An Antibody Fv on a Bacterial Acylphosphatase, One Change at a Time

The target is an acylphosphatase from Chitinophagaceae, perhaps a single domain of it; enzymes of this family hydrolyze acyl phosphates. The binder is an antibody Fv, a heavy variable domain (H:) paired with a light one (L:). The structures are modelled and the binding effects are judged in silico, from how a model scores the interface; nothing here is measured.

Target sequence: MQKTVAITVRGKVQGVWFRRYTLEKAQQLLLTGTVRNTPDGDVAVVATGTEDQLADFIEWCWMGSPKSKVTSVTVEDKELQKFEGFEVVR
Starting design, heavy then light: VH: EVQLVESGPSLVKPSQTLSLTCSVTGDSGTEPFDNWIRKFPGNKLEFMGYINYHDNTNYKPSLKSRISITRDTSKNQYFLQLNSVTAEDTATYYCARISLSGGGVPSRKDYWGQGTSVTVSS VL: DIQMTQTTSSLSASLGDGITISCRASQDVGYSLNWYQQKPDGTVKLLIYYTSLLYSGVPSRFSGSGSGTDYSLTISNLEQEDIATYFCQQGTQLPPTFGGGTKLEIK

Co-folded model of the target and the binder:
Amino acid sequence: MQKTVAITVRGKVQGVWFRRYTLEKAQQLLLTGTVRNTPDGDVAVVATGTEDQLADFIEWCWMGSPKSKVTSVTVEDKELQKFEGFEVVR
Amino acid sequence: EVQLVESGPSLVKPSQTLSLTCSVTGDSGTEPFDNWIRKFPGNKLEFMGYINYHDNTNYKPSLKSRISITRDTSKNQYFLQLNSVTAEDTATYYCARISLSGGGVPSRKDYWGQGTSVTVSS
Amino acid sequence: DIQMTQTTSSLSASLGDGITISCRASQDVGYSLNWYQQKPDGTVKLLIYYTSLLYSGVPSRFSGSGSGTDYSLTISNLEQEDIATYFCQQGTQLPPTFGGGTKLEIK
């Protein structure tokens, strides 16, 4: 049972290797989708996986990269979308 | 089974520092958020702050100037220091390993201590 | 800070009844809404996370629902062990904040 969510991570999350750690965690959880930095200083993720995989990933977003300081993680449901893998995008 | 136990003084004088210890047993922990939460008279719960696996701390903004959370992973303990206490800091203090997003799976590790009552009074 | 409001501070019900406890957020908290149980002895346990998911070991007579700013905890087939205070808590942004609690008494 797969679903797709859009996740916005706010805080000190750019310039701290956040996207690289996100890629590694998403691959570990067998998620597909994308991660990018936003102009507003946030990190935006679109991820597809099972409910349990996504829940683990969302909790990880609160942990973030070693140098990050996460203050908000918001999640929106999206129409199911399939991706080839998980990638960092611009 | 994981257990969290708070320890420290039950009475602290105004302007002093409240120091509490949370001792964790039963689990080596993987990637926890180690929280301090307090309950005021009248049942109001307040998140105070956490220290995470990377030793990063996040504090409630109104407490930021006087709170410190640290840990000693070799003893499986973490600590609260709250400086310059007043009578308004009288509360039951809980240590807790909780998920901030409301549920980690497969690591659904939500544990609370029993709480320790602290009175700030001259 | 996001304010979490439980307008009902206490409820009284009979064994075997069902009850619903309401929680309102001052702004949209999405799915990151949890329910905690605090027993009279002070023990705190997570019941429901992510709005509607049962935490491990929680009986299925507990259920959660809601979205946006309005959320509910439902307890069916009340048992003596359900005597407790129930709190909602948002986990969307720091600081996590709790409702004022709803005390359940069994008459």
């Amino acid at each position: 049972m797969q679903k797709t969510v859009a996740i916005t991570v706010r805080g000190k999350v750019q310039g701290v290797w956040f996207r690289r750690y996100t890629l590694e965690k998403a691959q570990q959880l067998l998620l597909t989708g994308t991660v990018r930095n936003t102009p507003d200083g946030d990190v935006a993720v679109v991820a597809t996986g099972t409910e349990d995989q996504l829940a683990d990933f969302i909790e990880w977003c609160w942990m973030g990269s070693p140098k990050s300081k996460v203050t908000s993680v918001t999640v929106e449901d999206k129409e199911l979308q399939k991706f080839e893998g998980f990638e960092v995008v611009r | 089974e994981v257990q969290l136990v708070e320890s420290g003084p039950s009475l602290v004088k105004p302007s002093q520092t409240l120091s509490l210890t949370c001792s964790v047993t039963g689990d080596s922990g993987t990637e926890p958020f180690d929280n301090w939460i307090r309950k005021f008279p009248g049942n109001k719960l307040e998140f105070m702050g956490y220290i995470n696996y990377h030793d990063n701390t996040n504090y409630k903004p109104s407490l930021k100037s006087r709170i410190s959370i640290t840990r000693d992973t070799s003893k499986n303990q973490y600590f609260l220091q709250l400086n310059s206490v007043t009578a308004e800091d009288t509360a039951t203090y809980y240590c807790a390993r909780i998920s901030l997003s409301g549920g980690g799976v497969p690591s659904r590790k939500d544990y609370w201590g029993q709480g320790t009552s602290v009175t700030v009074s001259s | 800070d996001i304010q979490m409001t439980q307008t009902t501070s206490s409820l009284s019900a009979s064994l075997g009844d069902g009850i619903t406890i309401s929680c309102r957020a001052s702004q949209d908290v999405g799915y990151s809404l949890n329910w905690y149980q605090q027993k009279p002895d002070g023990t705190v346990k997570l019941l429901i996370y992510y709005t509607s998911l049962l935490y491990s070991g929680v009986p299925s007579r507990f259920s959660g629902s809601g979205s946006g700013t309005d959320y509910s905890l439902t307890i069916s087939n009340l048992e003596q062990e359900d005597i407790a205070t129930y709190f909602c808590q948002q986990g969307t942004q720091l600081p996590p904040t709790f409702g004022g609690g709803t005390k359940l008494e069994i008459k």

Residues are numbered straight along each chain, without antibody-style insertions. Anything without a prefix belongs to the target.

How does the starting design sit? The heavy chain's first two loops cover the target's W62 and M63, with H:F33, H:N52, H:Y53 and H:H54 all touching M63. Beside them, H:N56 and H:T57 hydrogen-bond to the stretch from P66 to K69. The third heavy loop runs along E59, A55 and D56. The light chain takes the other side: L:Y31 meets D77, L:Y50 rests on I58, and L:T92 and L:L94 pair backbone to backbone with the strand at V73 and T71.

Each variant below is compared with the parent, the best design so far. A variant that beats the parent replaces it; otherwise the parent stays.

1. What if the first heavy loop carries an acid in place of its aromatic ring, H:F33→E? Predicted binding is far weaker. In the parent, H:F33 lies against W62 and M63, two large nonpolar side chains. With H:E33 the model finds no placement it trusts, so there are no new contacts to read. A likely reason is that a charged side chain is a poor partner for such a greasy surface.

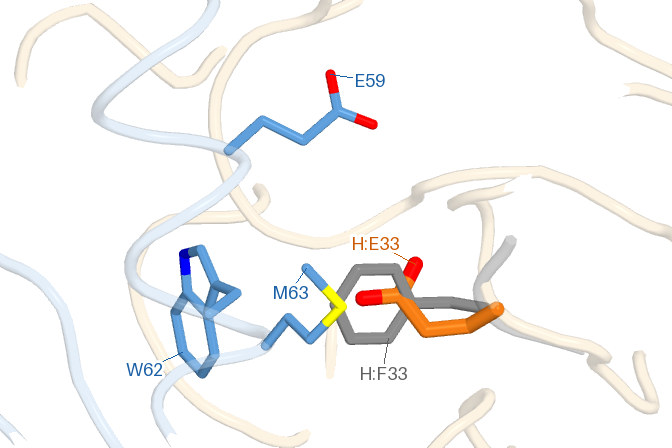
H:F33→E, old side chain gray and new one orange, with the target's E59, W62 and M63 in blue. These views use one predicted model apiece and draw its polar contacts as dashes; the discussion ignores those that don't recur across predictions.

2. What do two larger side chains do, one in the second heavy loop and one in the third: H:N56→Y + H:G104→R? The variant falls far behind the parent in the prediction. H:N56 had hydrogen-bonded through its side chain to the backbone of P66 and S68, while H:G104 only grazed D56. Neither replacement gets a reliable pose. Bulk may be the trouble, but the two changes arrive together and the blame can't be divided.

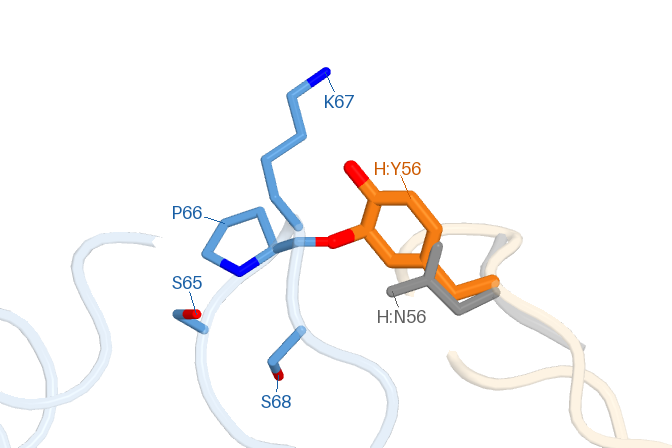
H:N56→Y beside the target's S65, P66, K67 and S68.

3. Can the second heavy loop swap a tyrosine for a short acid, H:Y53→D? The prediction puts the two level, so the parent stays. Both H:Y53 and H:D53 rest on M63. Perhaps the ring's extra size earns little at this spot, since a much smaller side chain keeps the same neighbor.

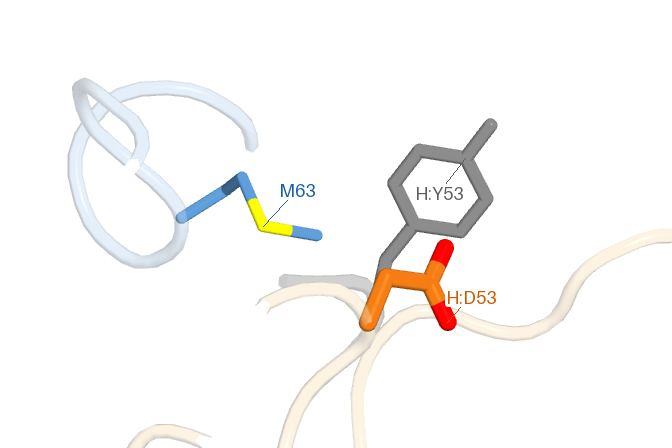
H:Y53→D next to the target's M63.

4. How much does the side chain matter in the third light loop, if L:L94→G removes it? This is a far poorer predicted binder. L:L94 had filled space against W62 and T71 while its backbone paired with T71. Glycine could in principle keep the backbone pairing, yet the model no longer commits to a pose. The lost nonpolar bulk is the probable cause.

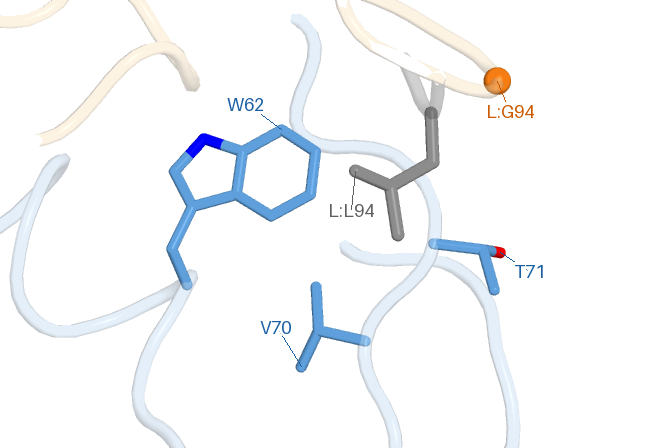
L:L94→G, laid onto the earlier design's pose, with the target's W62, V70 and T71.

5. Now two prolines go, one from the first heavy loop and one from the third: H:P32→G + H:P106→D. What follows? Predicted binding is far stronger, and this variant becomes the parent. Its contacts don't say why. H:G32 grazes M63 just as H:P32 did, and H:D106 puts a negative charge near the target's own D56, which ought to be unfavorable. Losing two rigid prolines might let the loops settle better, but that is a guess, and the pair is never split.

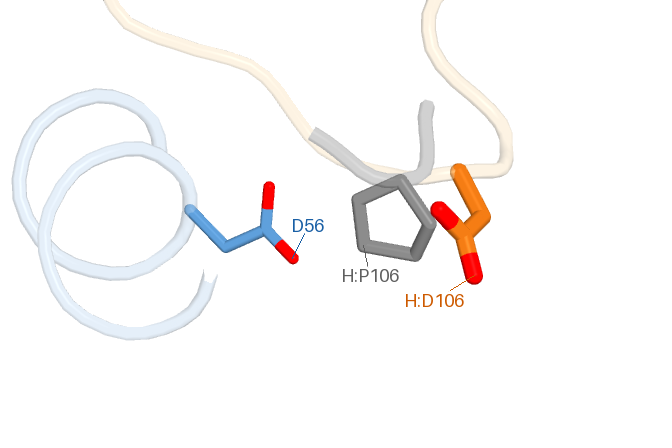
H:P106→D close to the target's D56.

6. With those two changes in place, what do two small edits do, H:G104→A + L:Y31→F? The variant comes out behind. H:G104 had paired backbone to backbone with D56, and H:A104 has no steady contact. L:F31 still lies on V75 and D77, but without the hydroxyl it loses the hydrogen bond to D77. Either loss could matter, and this trial can't separate them.

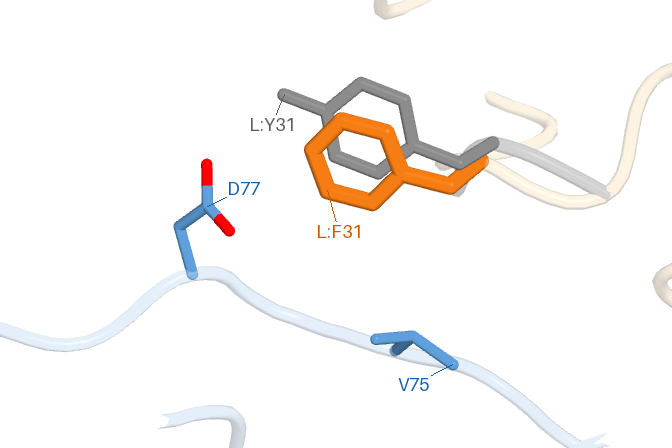
L:Y31→F with the target's V75 and D77.

7. What if that light-chain tyrosine is changed alone, and to an aliphatic side chain: L:Y31→I? It too is a poorer predicted binder than the parent. L:I31 touches V75 but gives up both the hydrogen bond and the packing at D77. Nearby, L:Y50 lets go of E51, while H:V105 picks up D52. Isoleucine has no polar group to offer an aspartate, which probably explains much of the loss.

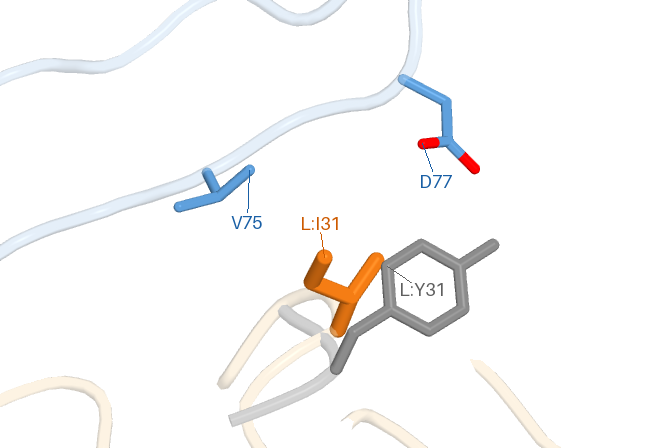
L:Y31→I with the target's V75 and D77.

8. Would a larger side chain at the edge of the second light loop find more to hold, as in L:L53→Y? Predicted binding is weaker. L:L53 had only skimmed E51, D52 and A55. L:Y53 does lie against E51, but L:Y50 loses its own contact there. The bulkier newcomer may simply take its neighbor's place, so that one contact is traded for another.

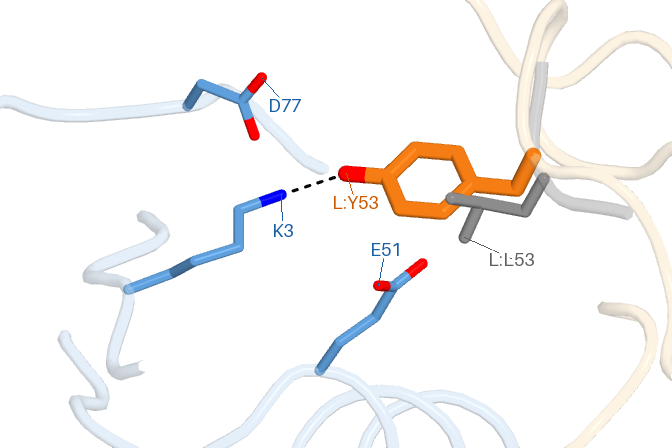
L:L53→Y, the old binder laid onto the new pose, with the target's K3, E51 and D77.

9. In the third light loop, can a nonpolar side chain of similar size stand in for threonine, L:T92→I? The prediction ranks it below the parent. The backbone pairing with V73 survives, and L:I92 gains packing on T74. What goes is the side-chain hydrogen bond to the backbone of V73, which isoleucine cannot form. That is the likely cost, and a new salt bridge between H:R108 and E59 doesn't make it good.

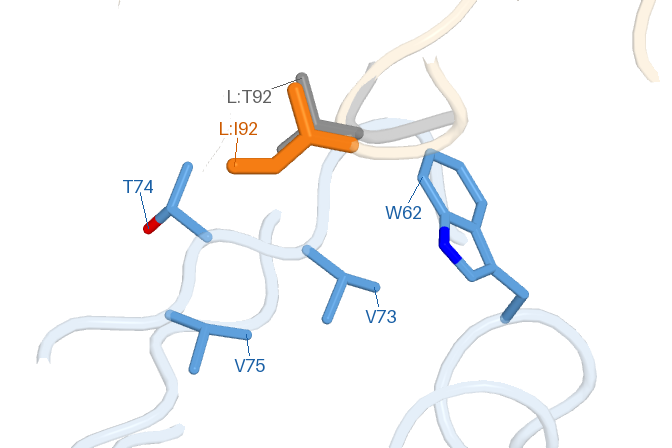
L:T92→I with the target's W62, V73, T74 and V75.

10. What does a long, flexible side chain do in the third heavy loop, H:G104→M? Nothing much: variant and parent are about equal in the prediction, and the parent stays. The backbone pairing with D56 disappears, H:M104 merely grazes Q28, and H:L100 gains packing on E59. That pairing, then, may not be worth much by itself.

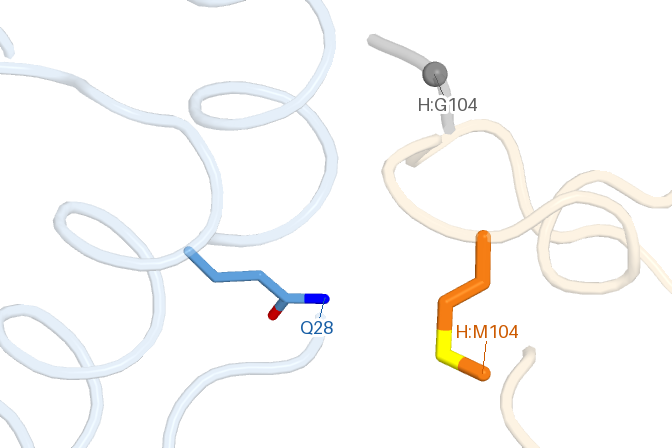
H:G104→M, the old binder laid onto the new pose, with the target's Q28.

11. Suppose both chains swap a polar side chain for a nonpolar one, H:N56→L + L:T92→I. How does the variant fare? Far worse than the parent in predicted binding. H:L56 packs on K69 but loses the hydrogen bonds to the backbone of P66 and S68, and L:I92 again lacks its side-chain bond to V73. Since L:T92→I alone costs less, H:N56→L probably adds harm of its own, plausibly because leucine cannot hydrogen-bond through its side chain.

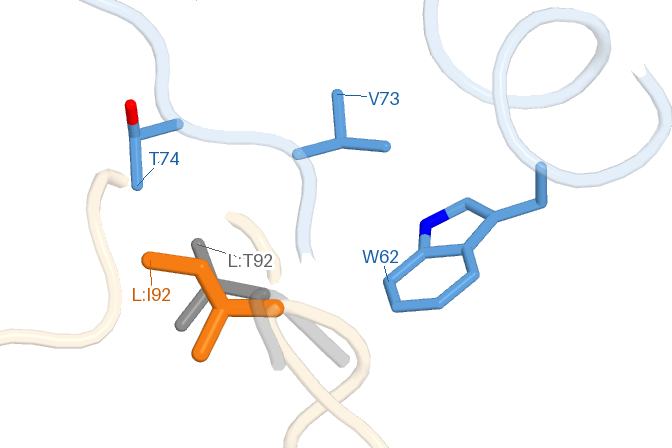
L:T92→I with the target's W62, V73 and T74.

12. What about an aromatic ring in each of two loops, H:H54→F + L:T92→Y? The parent remains the better predicted binder. H:F54 keeps M63 and P66 and adds S65, but gives up the histidine's hydrogen bond to the backbone of G64. L:Y92 loses both of its bonds to V73 and only brushes the residues around it. Tyrosine may be too big for a place that suits threonine, though the trial doesn't show which change does the damage.

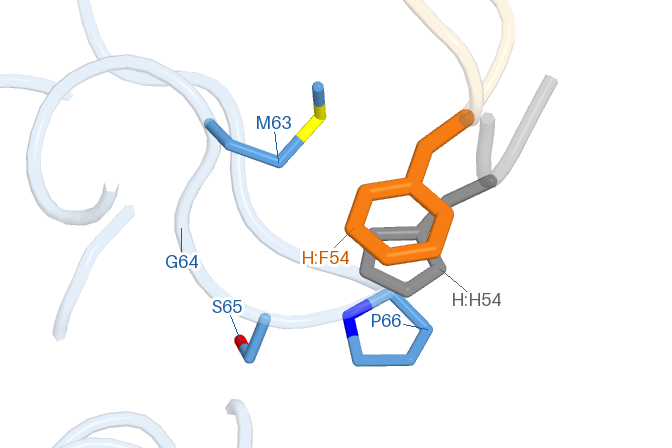
H:H54→F with the target's M63, G64, S65 and P66.

13. What if two light-chain contact residues turn polar, L:Y50→H + L:L94→D? Predicted binding drops a long way, and the whole pose shifts. L:H50 gains a hydrogen bond to E51 but loses I58. L:D94 touches W62 yet no longer pairs with or packs on T71. New heavy-chain contacts with K25 and W60 don't rescue it. An acid in place of leucine is a plausible culprit, but the two changes remain entangled.

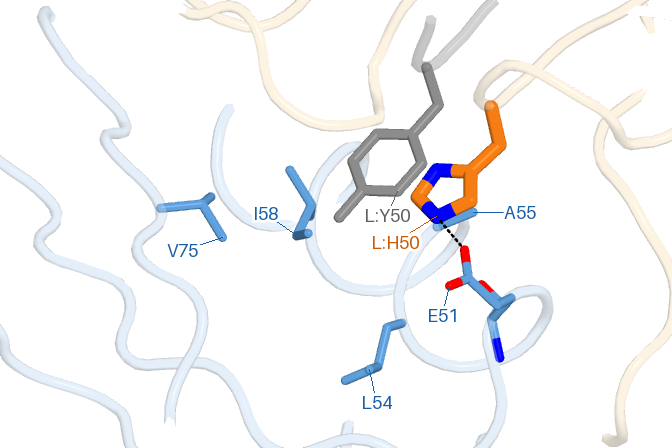
L:Y50→H with the target's E51, L54, A55, I58 and V75.

14. Back to the second heavy loop, this time with the longer acid: H:Y53→E. What does it do? It comes out ahead of the parent in the prediction and takes its place. H:E53 rests on M63, just as tyrosine did, and as aspartate did in the original parent. The only other difference listed is L:L53 gaining contact with E51, on the far side of the interface. The contacts, in short, don't account for the gain.

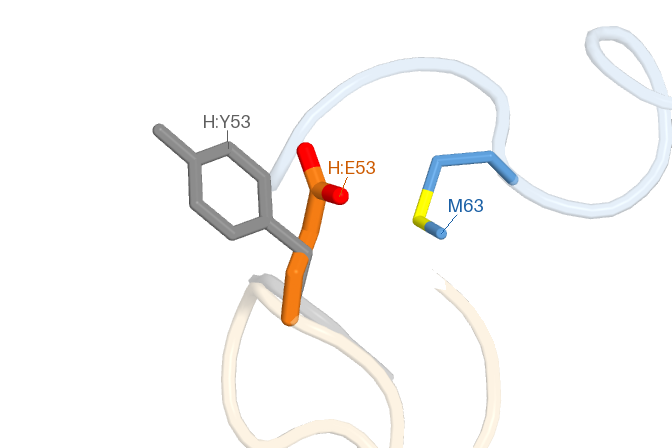
H:Y53→E next to the target's M63.

15. Can the third heavy loop give up a small polar residue for a greasy one, H:S101→L? The result is a weaker predicted binder. H:S101 had hydrogen-bonded to E59 through both backbone and side chain; H:L101 packs on W62 instead. H:S99 picks up a bond to E59, but H:N56 loses P66 and L:G91 loses W62. Swapping polar contact with an acid for nonpolar contact seems a bad trade here.

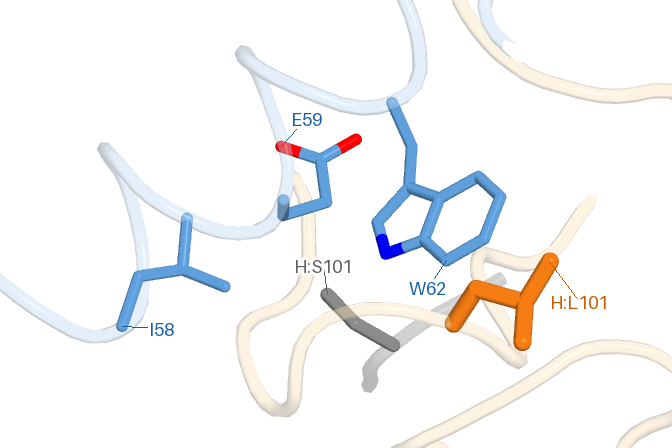
H:S101→L with the target's I58, E59 and W62.

16. If glycine is too little at the third light loop, is a small polar side chain enough: L:L94→S? Predicted binding is still weaker than the parent's, though the drop is smaller than with glycine. On paper L:S94 keeps every contact, touching W62 and T71 and pairing with T71. Serine is smaller and more polar than leucine, so it probably covers those residues less well.

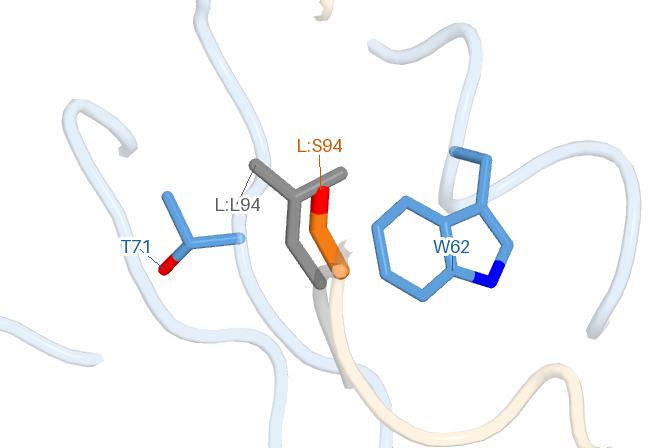
L:L94→S with the target's W62 and T71.

17. Last, what if the second heavy loop is trimmed, H:N52→A? The variant is the stronger predicted binder and becomes the parent. H:A52 still touches M63. Around it, H:E31 forms a salt bridge with K25 and H:Y50 hydrogen-bonds to the backbone of W62, while H:H54 leaves M63 and H:N56 loses P66. The smaller side chain may give its neighbors room to make the new contacts.

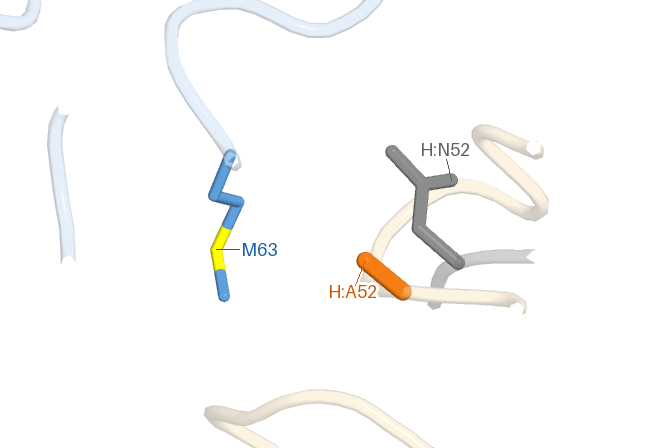
H:N52→A next to the target's M63.

That last variant is the overall best, predicted to bind far more strongly than the starting design. It carries H:P32→G, H:N52→A, H:Y53→E and H:P106→D.

Final design, heavy then light: VH: EVQLVESGPSLVKPSQTLSLTCSVTGDSGTEGFDNWIRKFPGNKLEFMGYIAEHDNTNYKPSLKSRISITRDTSKNQYFLQLNSVTAEDTATYYCARISLSGGGVDSRKDYWGQGTSVTVSS VL: DIQMTQTTSSLSASLGDGITISCRASQDVGYSLNWYQQKPDGTVKLLIYYTSLLYSGVPSRFSGSGSGTDYSLTISNLEQEDIATYFCQQGTQLPPTFGGGTKLEIK

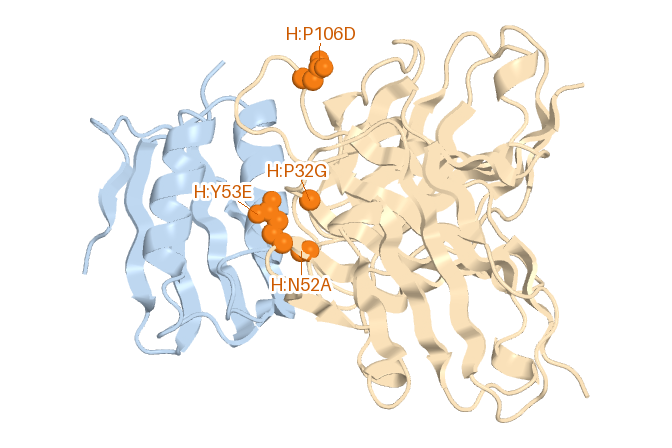
The whole final complex, target pale blue and binder pale orange, with the side chains that differ from the start as orange spheres.

So what does this target want from a binder? The predictions favor a nonpolar center over W62 and M63. They favor keeping H:F33 aromatic, and an acid there looks ruinous. At L:94 they favor leucine: serine costs something, glycine far more, and aspartate fails in company with another change.

Around that center they favor polar side chains that can hydrogen-bond. L:Y31 does best with both its ring and its hydroxyl, beside V75 and D77. L:T92 should stay small and able to bond to the backbone of V73. H:N56 is best left alone, since tyrosine and leucine both go with large losses, though never as the only change. H:S101 is better polar than greasy.

Near M63, H:52 favors a small side chain, while H:53 is forgiving, with glutamate the best of those tried. H:G104 tolerates methionine. L:L53 gains nothing from a bigger ring.

The paired loss of prolines at H:32 and H:106 is worth keeping as a pair, even though an acid near D56 looks wrong on charge alone. Which half helps, and whether any of these designs truly binds, remains unknown.